Mutating a minibinder against a bacterial integron cassette protein

The target, an integron cassette protein from bacteria: MKSEKAGTTISEAKTEITNISSHGIWLFYDSKEYFLPFDQFPWFEKANIKEVLNVENPSQDHFYWPDLDVDLHLDSIKNPEKYPLISK

The starting minibinder, 92 residues long: SLERELRNTRTELRLARRMVRILRAGGNLGRYDPAVIPDGIVYDRERLAFLERERDRVEDPADRALVDAIIAGKREILALRAEAQALLAAQQ

Here is the predicted structure of the unmutated complex.
């Protein structure tokens, strides 16, 4: 039982950017949507559409944008005040 | 697939190396979120243990070579993440 979960370090959850607005971007992941405001995640604000849409999910709750070199965890998306080092 | 896992492992290794380099220099992580470190350690330890146990049962030599490459990458990632974690704690 434990080995089956350990064998799933590769994420199988569907991951995509579903919306880009004037105030932030929307991430769809594991059947839920999350908002990433530009005030908290400023690297997306001046990015073009292709760069923003090109998101990878290399492991559970881990997101990487190769064109932007942005490396985020879901916990920081849900609780951005907890990790102020990424806001600047 | 094992090929996809190896590519993902190599990406995580590159990022772990960057985080440690920045932290050793006393720099700001910025776009490299430190929240990946503790969760990544848990998942990589479990995956590494599984791969090490099952490696000799992989019959296809090409797949075994992929497993060995993933194991090596995960070992280095774990070492780098442990160092990153210690460096972050020292900044507190």
């Amino acid at each position: 039982m434990k080995s089956e979960k350990a064998g799933t370090t590769i994420s199988e959850a569907k991951t995509e950017i579903t919306n880009i607005s004037s105030h932030g971007i929307w991430l769809f992941y594991d059947s839920k949507e999350y908002f990433l405001p530009f005030d908290q995640f400023p690297w997306f604000e001046k990015a073009n559409i292709k760069e923003v849409l090109n998101v990878e999910n290399p492991s559970q709750d881990h997101f990487y944008w190769p064109d932007l070199d942005v490396d985020l965890h879901l916990d920081s998306i849900k609780n951005p005040e907890k990790y102020p080092l990424i806001s600047k | 697939s094992l090929e996809r896992e190896l590519r993902n492992t190599r990406t995580e290794l590159r990022l772990a190396r960057r985080m440690v380099r920045i932290l050793r220099a006393g720099g700001n992580l910025g776009r490299y979120d430190p929240a990946v470190i503790p969760d990544g350690i848990v998942y990589d330890r479990e995956r590494l243990a599984f791969l090490e146990r099952e490696r000799d049962r992989v019959e296809d030599p090409a797949d075994r070579a992929l497993v060995d490459a993933i194991i090596a990458g995960k070992r280095e990632i774990l070492a780098l993440r442990a160092e990153a974690q210690a460096l972050l704690a020292a900044q507190q």

Every structure and binding outcome here comes from computer models of the two proteins together, and none is measured.

The site lies on the target's strands and the loops beside them. The binder's first helix runs past target P58, S59 and Y64. The binder loop from R31 to D33 follows the target strand from D69 to H73, and the second helix meets target Q60, H62, H73 and Y83. Each design is made from, and compared with, the best one so far, called the parent. All mutations are in the binder.

1. Problem: Is the E12V design predicted to be the better binder? Solution: Yes, predicted far better. In the first helix, binder E12 hydrogen-bonds to target S59, whereas valine rests against target P58. A hydrogen bond from binder N8 to the P58 backbone disappears, as does the contact of binder R47 with target G7. A small nonpolar side chain against the proline ring probably suits this spot better than a charge that is costly to take out of water. This design becomes the parent.

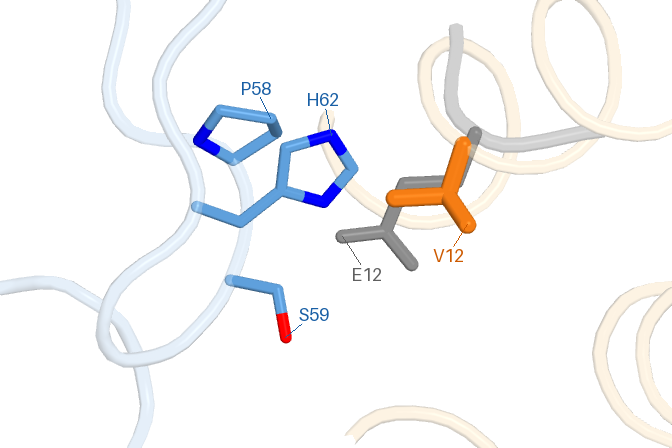
E12V beside target P58, S59 and H62, with the old side chain gray, the new one orange and the target's residues blue. Here and below, any dashes link polar atoms that lie close in one sampled model; the discussion ignores those that don't recur across predictions.

2. Problem: If R47W is adopted, is it worth keeping? Solution: No, predicted binding declines sharply. On the second helix, arginine lies against target T8, and tryptophan meets target G7 instead. The rigid, bulky ring may fit this stretch less well than a flexible, charged side chain, though so small a change in contacts hardly explains the size of the loss.

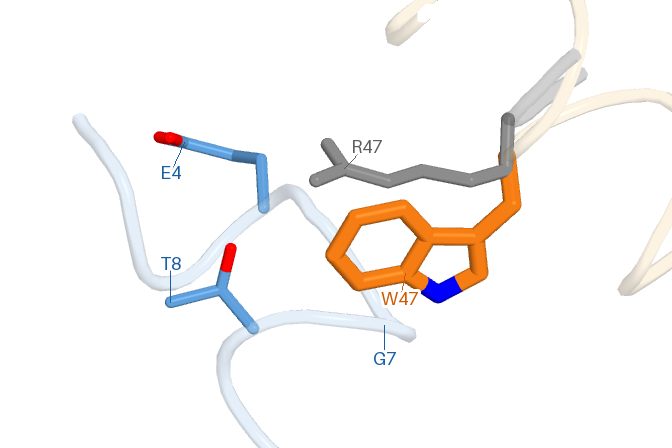
R47W with target E4, G7 and T8.

3. Problem: Now D33R: good idea or bad idea for binding? Solution: Bad idea; modelled binding drops a long way. In the binder loop, D33 makes a backbone-to-backbone hydrogen bond with target D71, sits against L72, and hydrogen-bonds to S76 and the backbone of H73. Arginine only grazes D71. The binder shifts, and its R31 leaves target L68, D69 and V70 for Q40, F41 and P80. A long, positive side chain apparently cannot fill the place of a short hydrogen-bond acceptor.

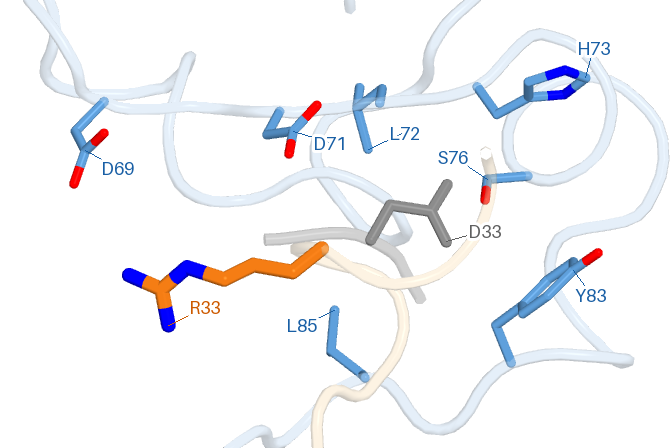
D33R among target residues including D71, L72, H73 and S76.

4. Problem: What is the expected affinity change for V12I together with L15I? Solution: None to speak of. Both first-helix positions keep their target partners, P58 for position 12 and Y64 and D71 for position 15, while binder T11 gains a contact with Y64. Exchanging one aliphatic side chain for another seems to preserve the packing without improving it. The parent stays.

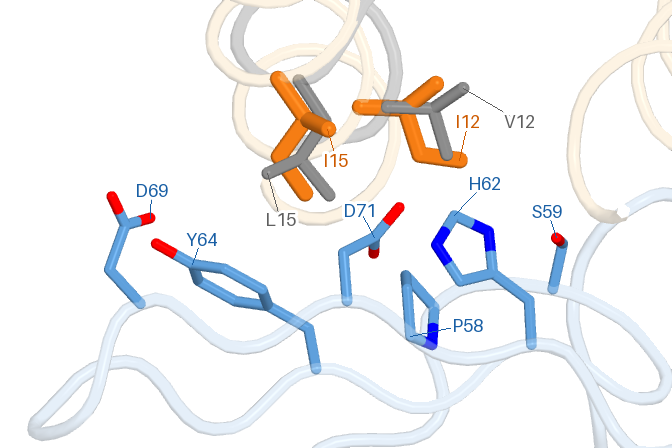
V12I and L15I with target P58, H62, Y64 and D71.

5. Problem: Is L15H predicted to bind better than the parent? Solution: No, predicted far worse. Leucine lies against target Y64 and D71, but with histidine the binder cannot be placed reliably, so there are no new contacts to read. A plausible inference is that a flat, polar ring substitutes poorly for an aliphatic side chain here.

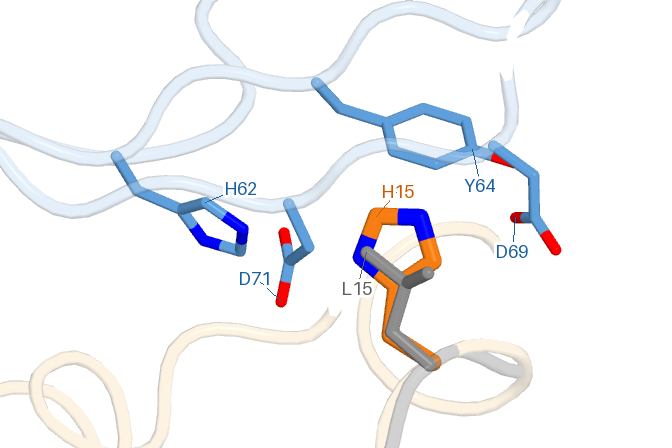
L15H with target H62, Y64, D69 and D71.

6. Problem: Would T11V be worth keeping for binding? Solution: Not especially; the prediction barely changes. Threonine in the first helix touches target P58. Valine, similar in shape but with a methyl in place of the hydroxyl, touches both P58 and Y64, while binder R47 loses target T8. An added contact need not bring a net gain, and T11 stays.

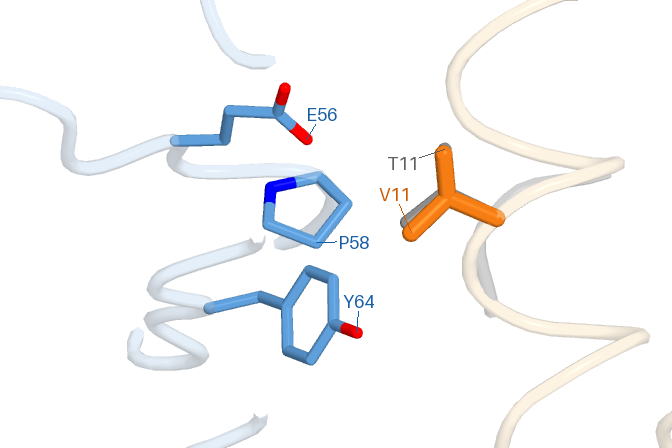
T11V beside target E56, P58 and Y64.

7. Problem: How about V12I with A35Y, good idea or bad? Solution: Neither, really. Predicted binding holds steady. Position 12 still meets target P58, and tyrosine at 35, early in the second helix, meets the same target H73 and Y83 as alanine does. Binder D33 adds packing against H73, while binder T11 loses P58. There appears to be room for a large ring at 35, but the pair brings no benefit and is set aside.

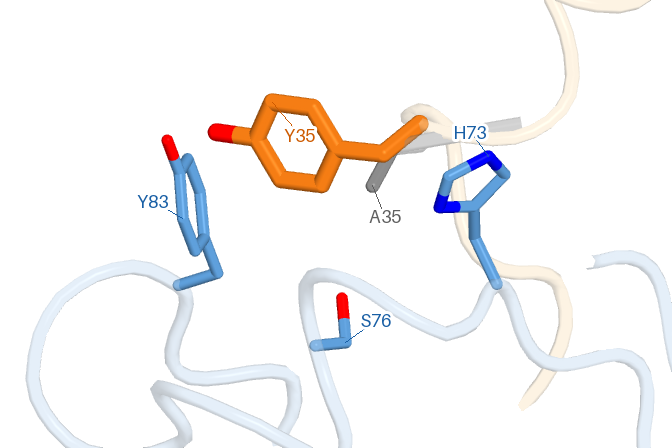
A35Y beside target H73, S76 and Y83.

8. Problem: What affinity change do we expect from N8R? Solution: A decrease. Asparagine in the first helix rests on target P58. Arginine keeps that contact, reaches the target's own E12 and hydrogen-bonds to the backbone of target N57. These gains do not explain the decline; perhaps restraining a long, well-hydrated side chain costs more than they return.

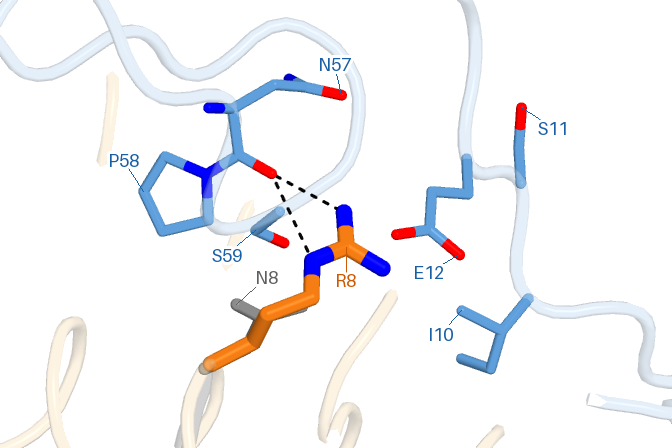
N8R with target residues including E12, N57 and P58.

9. Problem: Is the D33M design predicted to be the stronger binder? Solution: No, predicted much weaker. Methionine only brushes target D71, L72 and H73, and the aspartate's hydrogen bonds are gone. Again the binder shifts, its R31 giving up target L68, D69 and V70 for Q40 and P80. Since a neutral side chain does much the same as arginine, the likelier trouble is extra length and lost hydrogen bonding, rather than positive charge alone.

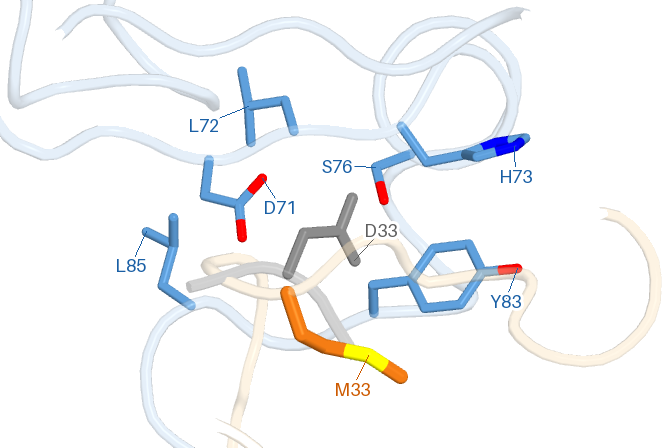
D33M with target D71, L72, H73 and S76.

10. Problem: If we adopt E54H, does it earn its place? Solution: No, computed binding declines. Neither glutamate nor histidine at this second-helix position holds a steady contact with the target, so the contacts offer no explanation. An effect on the helix or on overall charge is possible.

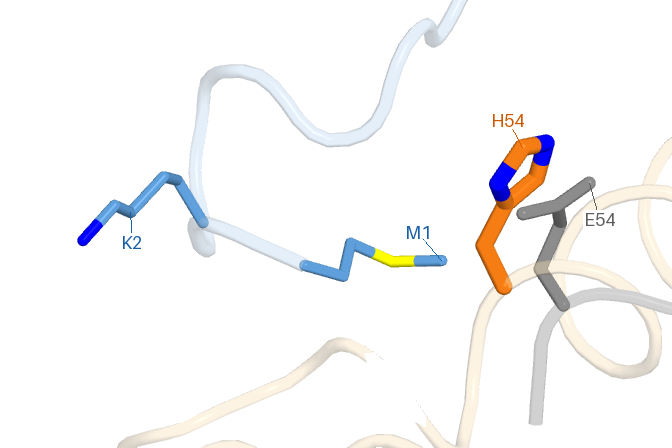
E54H with target M1 and K2.

11. Problem: Take V36E: good or bad for binding? Solution: Bad; predicted binding falls steeply. Valine on the second helix nestles against target H62 and H73, and the glutamate design yields no trustworthy bound arrangement. Histidines might look like partners for an acid, but they are often uncharged, and here they probably serve as a packing surface where a carboxylate is costly to bury.

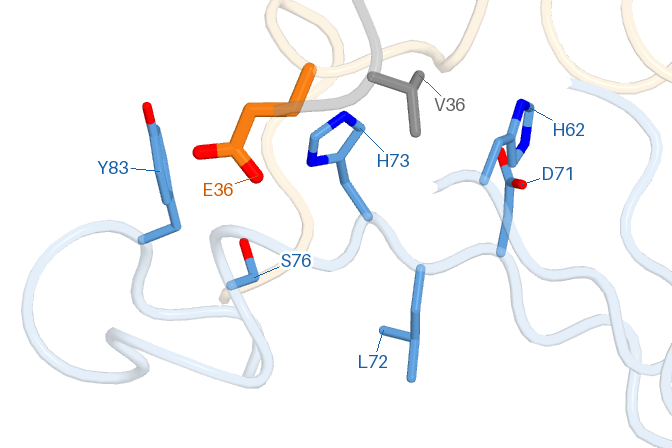
V36E laid onto the parent's pose, with target H62, D71, L72 and H73.

12. Problem: What is the expected effect on affinity of L2Q plus D33T? Solution: A large decrease. At the start of the first helix, leucine scarcely reaches target M1, while glutamine hydrogen-bonds to its backbone. Threonine at 33 keeps the backbone bond to target D71 and touches L72 and H73, but lacks the hydrogen bonds to H73 and S76. Binder R47 also loses target T8. The other results at 33 make D33T the likelier cause, although this pair cannot separate the two.

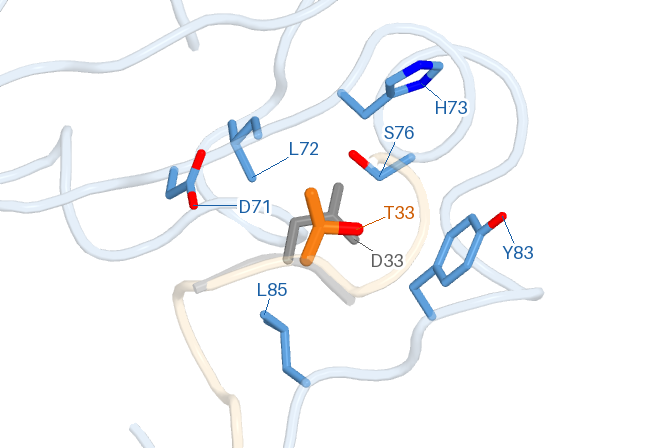
D33T beside target D71, L72, H73 and S76.

13. Problem: Is S1D predicted to improve on the parent? Solution: No, predicted comparable. The binder's first residue has no lasting contact with the target as either serine or aspartate, so the added charge probably stays in water. The mutation is not carried forward.

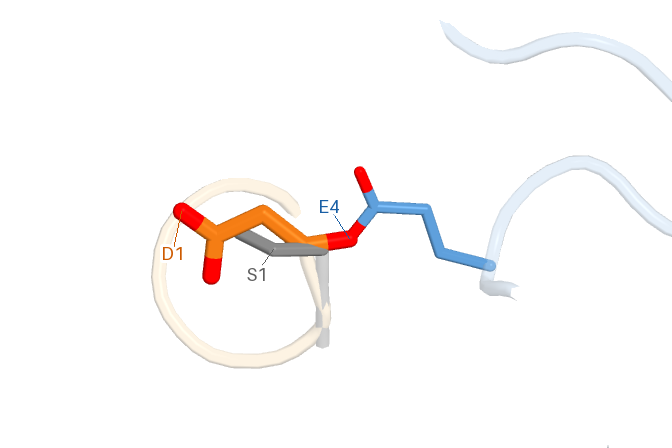
S1D with target E4.

14. Problem: Is R81Y worth keeping for binding purposes? Solution: Yes, predicted binding improves with it. On the third helix, both arginine and tyrosine only skim target H62, and binder R47 loses its contact with target T8. The contacts do not account for the gain. Removing a charge at the edge of the interface, or altering the binder's own packing, might contribute. The parent now carries E12V and R81Y.

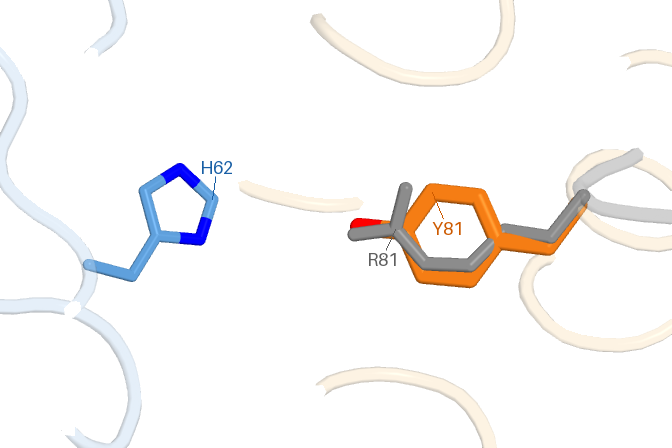
R81Y with target H62.

15. Problem: Next, D39N with D63T: good idea or bad? Solution: Good idea; predicted affinity rises. On the second helix, binder D39 touches and hydrogen-bonds to target H73, but sits near the like charge of target D61. Asparagine keeps the packing while losing both the hydrogen bond and the repulsion. Binder position 63, on the third helix, has no steady target contact before or after, and binder Y32 gains contact with target D71. Relief of repulsion is a reasonable reading, but neither mutation is tested alone. Both join the parent.

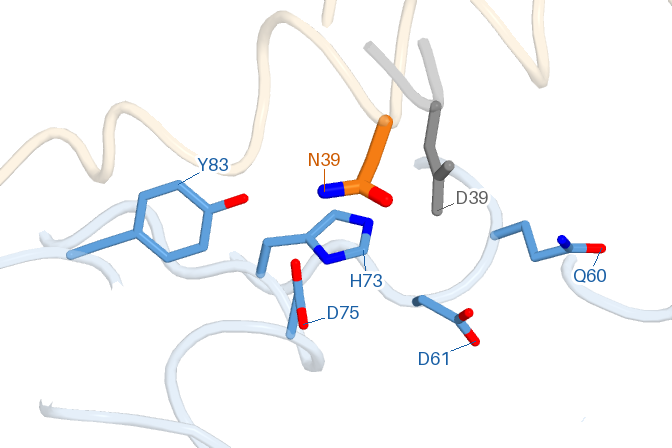
D39N with target Q60, D61, H73, D75 and Y83.

16. Problem: What change in affinity is expected for N8I with D33S? Solution: A large decrease. Isoleucine at 8 meets target P58 just as asparagine does. Serine at 33 retains target D71, L72 and even the hydrogen bond to S76, but loses the bond to the H73 backbone and this parent's contact with L85. Elsewhere, binder Y43 gains target S59 and binder T11 loses P58. Serine may be too short to bridge H73 and S76, though N8I could share the blame.

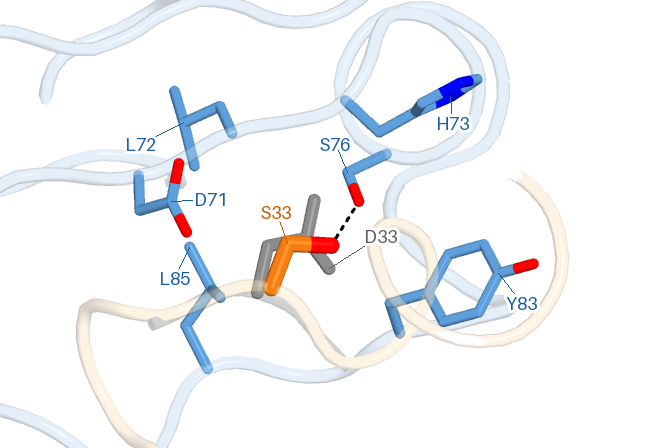
D33S among target D71, L72, H73, S76 and L85.

17. Problem: Is the F50Y design predicted to bind more tightly? Solution: No, predicted about the same. Phenylalanine on the second helix lies against target M1 and K5; tyrosine lies against M1 and K2 and hydrogen-bonds to the K2 backbone. Binder Y43 and E5 now touch target E4, the latter bringing two negative charges together. The gains and costs may cancel, and F50 stays.

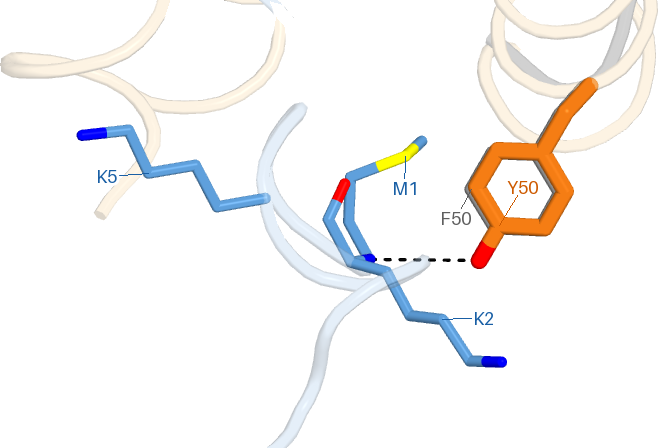
F50Y beside target M1, K2 and K5.

18. Problem: If L15V is adopted, does binding benefit? Solution: Not especially; modelled binding barely moves. In this parent leucine touches target Y64, and valine touches both Y64 and D71. Binder T11 trades target P58 for Y64, binder V36 gains target D71 and L72, and binder Y32 loses D71. The neighbours seem to adjust around a smaller aliphatic side chain. The parent keeps L15.

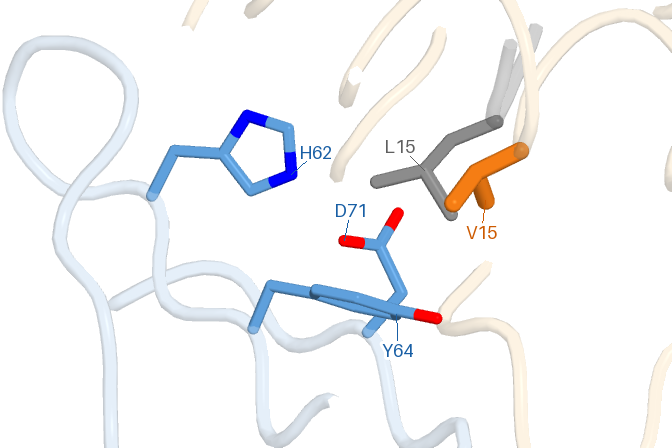
L15V with target H62, Y64 and D71.

19. Problem: Consider E54L: good idea or bad for binding? Solution: Neither; predicted binding holds level. In this parent glutamate touches target M1, and leucine has no steady contact, which suggests that the M1 contact is worth little. Losing the negative charge is also an unlikely full explanation for E54H, although the parents differ. E54 stays.

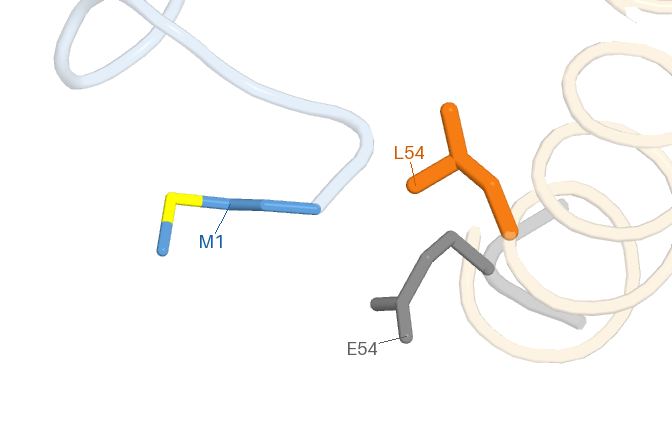
E54L with target M1.

The best design overall is design 15, which carries E12V, D39N, D63T and R81Y. Its interface is modelled with confidence, and it is predicted to bind far better than the start.

Its sequence: SLERELRNTRTVLRLARRMVRILRAGGNLGRYDPAVIPNGIVYDRERLAFLERERDRVEDPATRALVDAIIAGKREILALYAEAQALLAAQQ

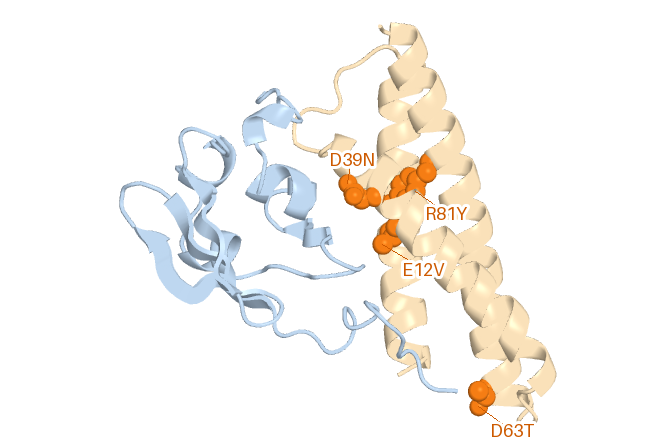
The whole final complex, with the target pale blue, the binder pale orange and the side chains that differ from the start as orange spheres.

So what does this target want from a binder? The predictions favor a loop held against the target strand, with binder R31 and D33 bonding backbone to backbone with target D71. Position 33 favors aspartate, which reaches both target S76 and the H73 backbone; every design with arginine, methionine, threonine or serine there fares far worse, the last two alongside a second mutation. Binder R18, R31 and Y32 all engage target D69, but no substitution tests them.

Around that loop, the predictions favor aliphatic side chains: valine or isoleucine at binder position 12 against target P58, leucine, isoleucine or valine at 15 against target Y64, and valine at 36 against target H62 and H73. They also favor tyrosine at 81, for reasons the contacts leave open, and neutral asparagine at 39 near target D61, taken together with threonine at 63. Binder positions 1, 11, 35 and 50 tolerate the changes tried without gaining from them.

For predicted binding, the things to avoid are replacing D33, placing glutamate at 12 or 36 or histidine at 15, and introducing tryptophan at 47. Arginine at 8 and histidine at 54 carry smaller but plain penalties.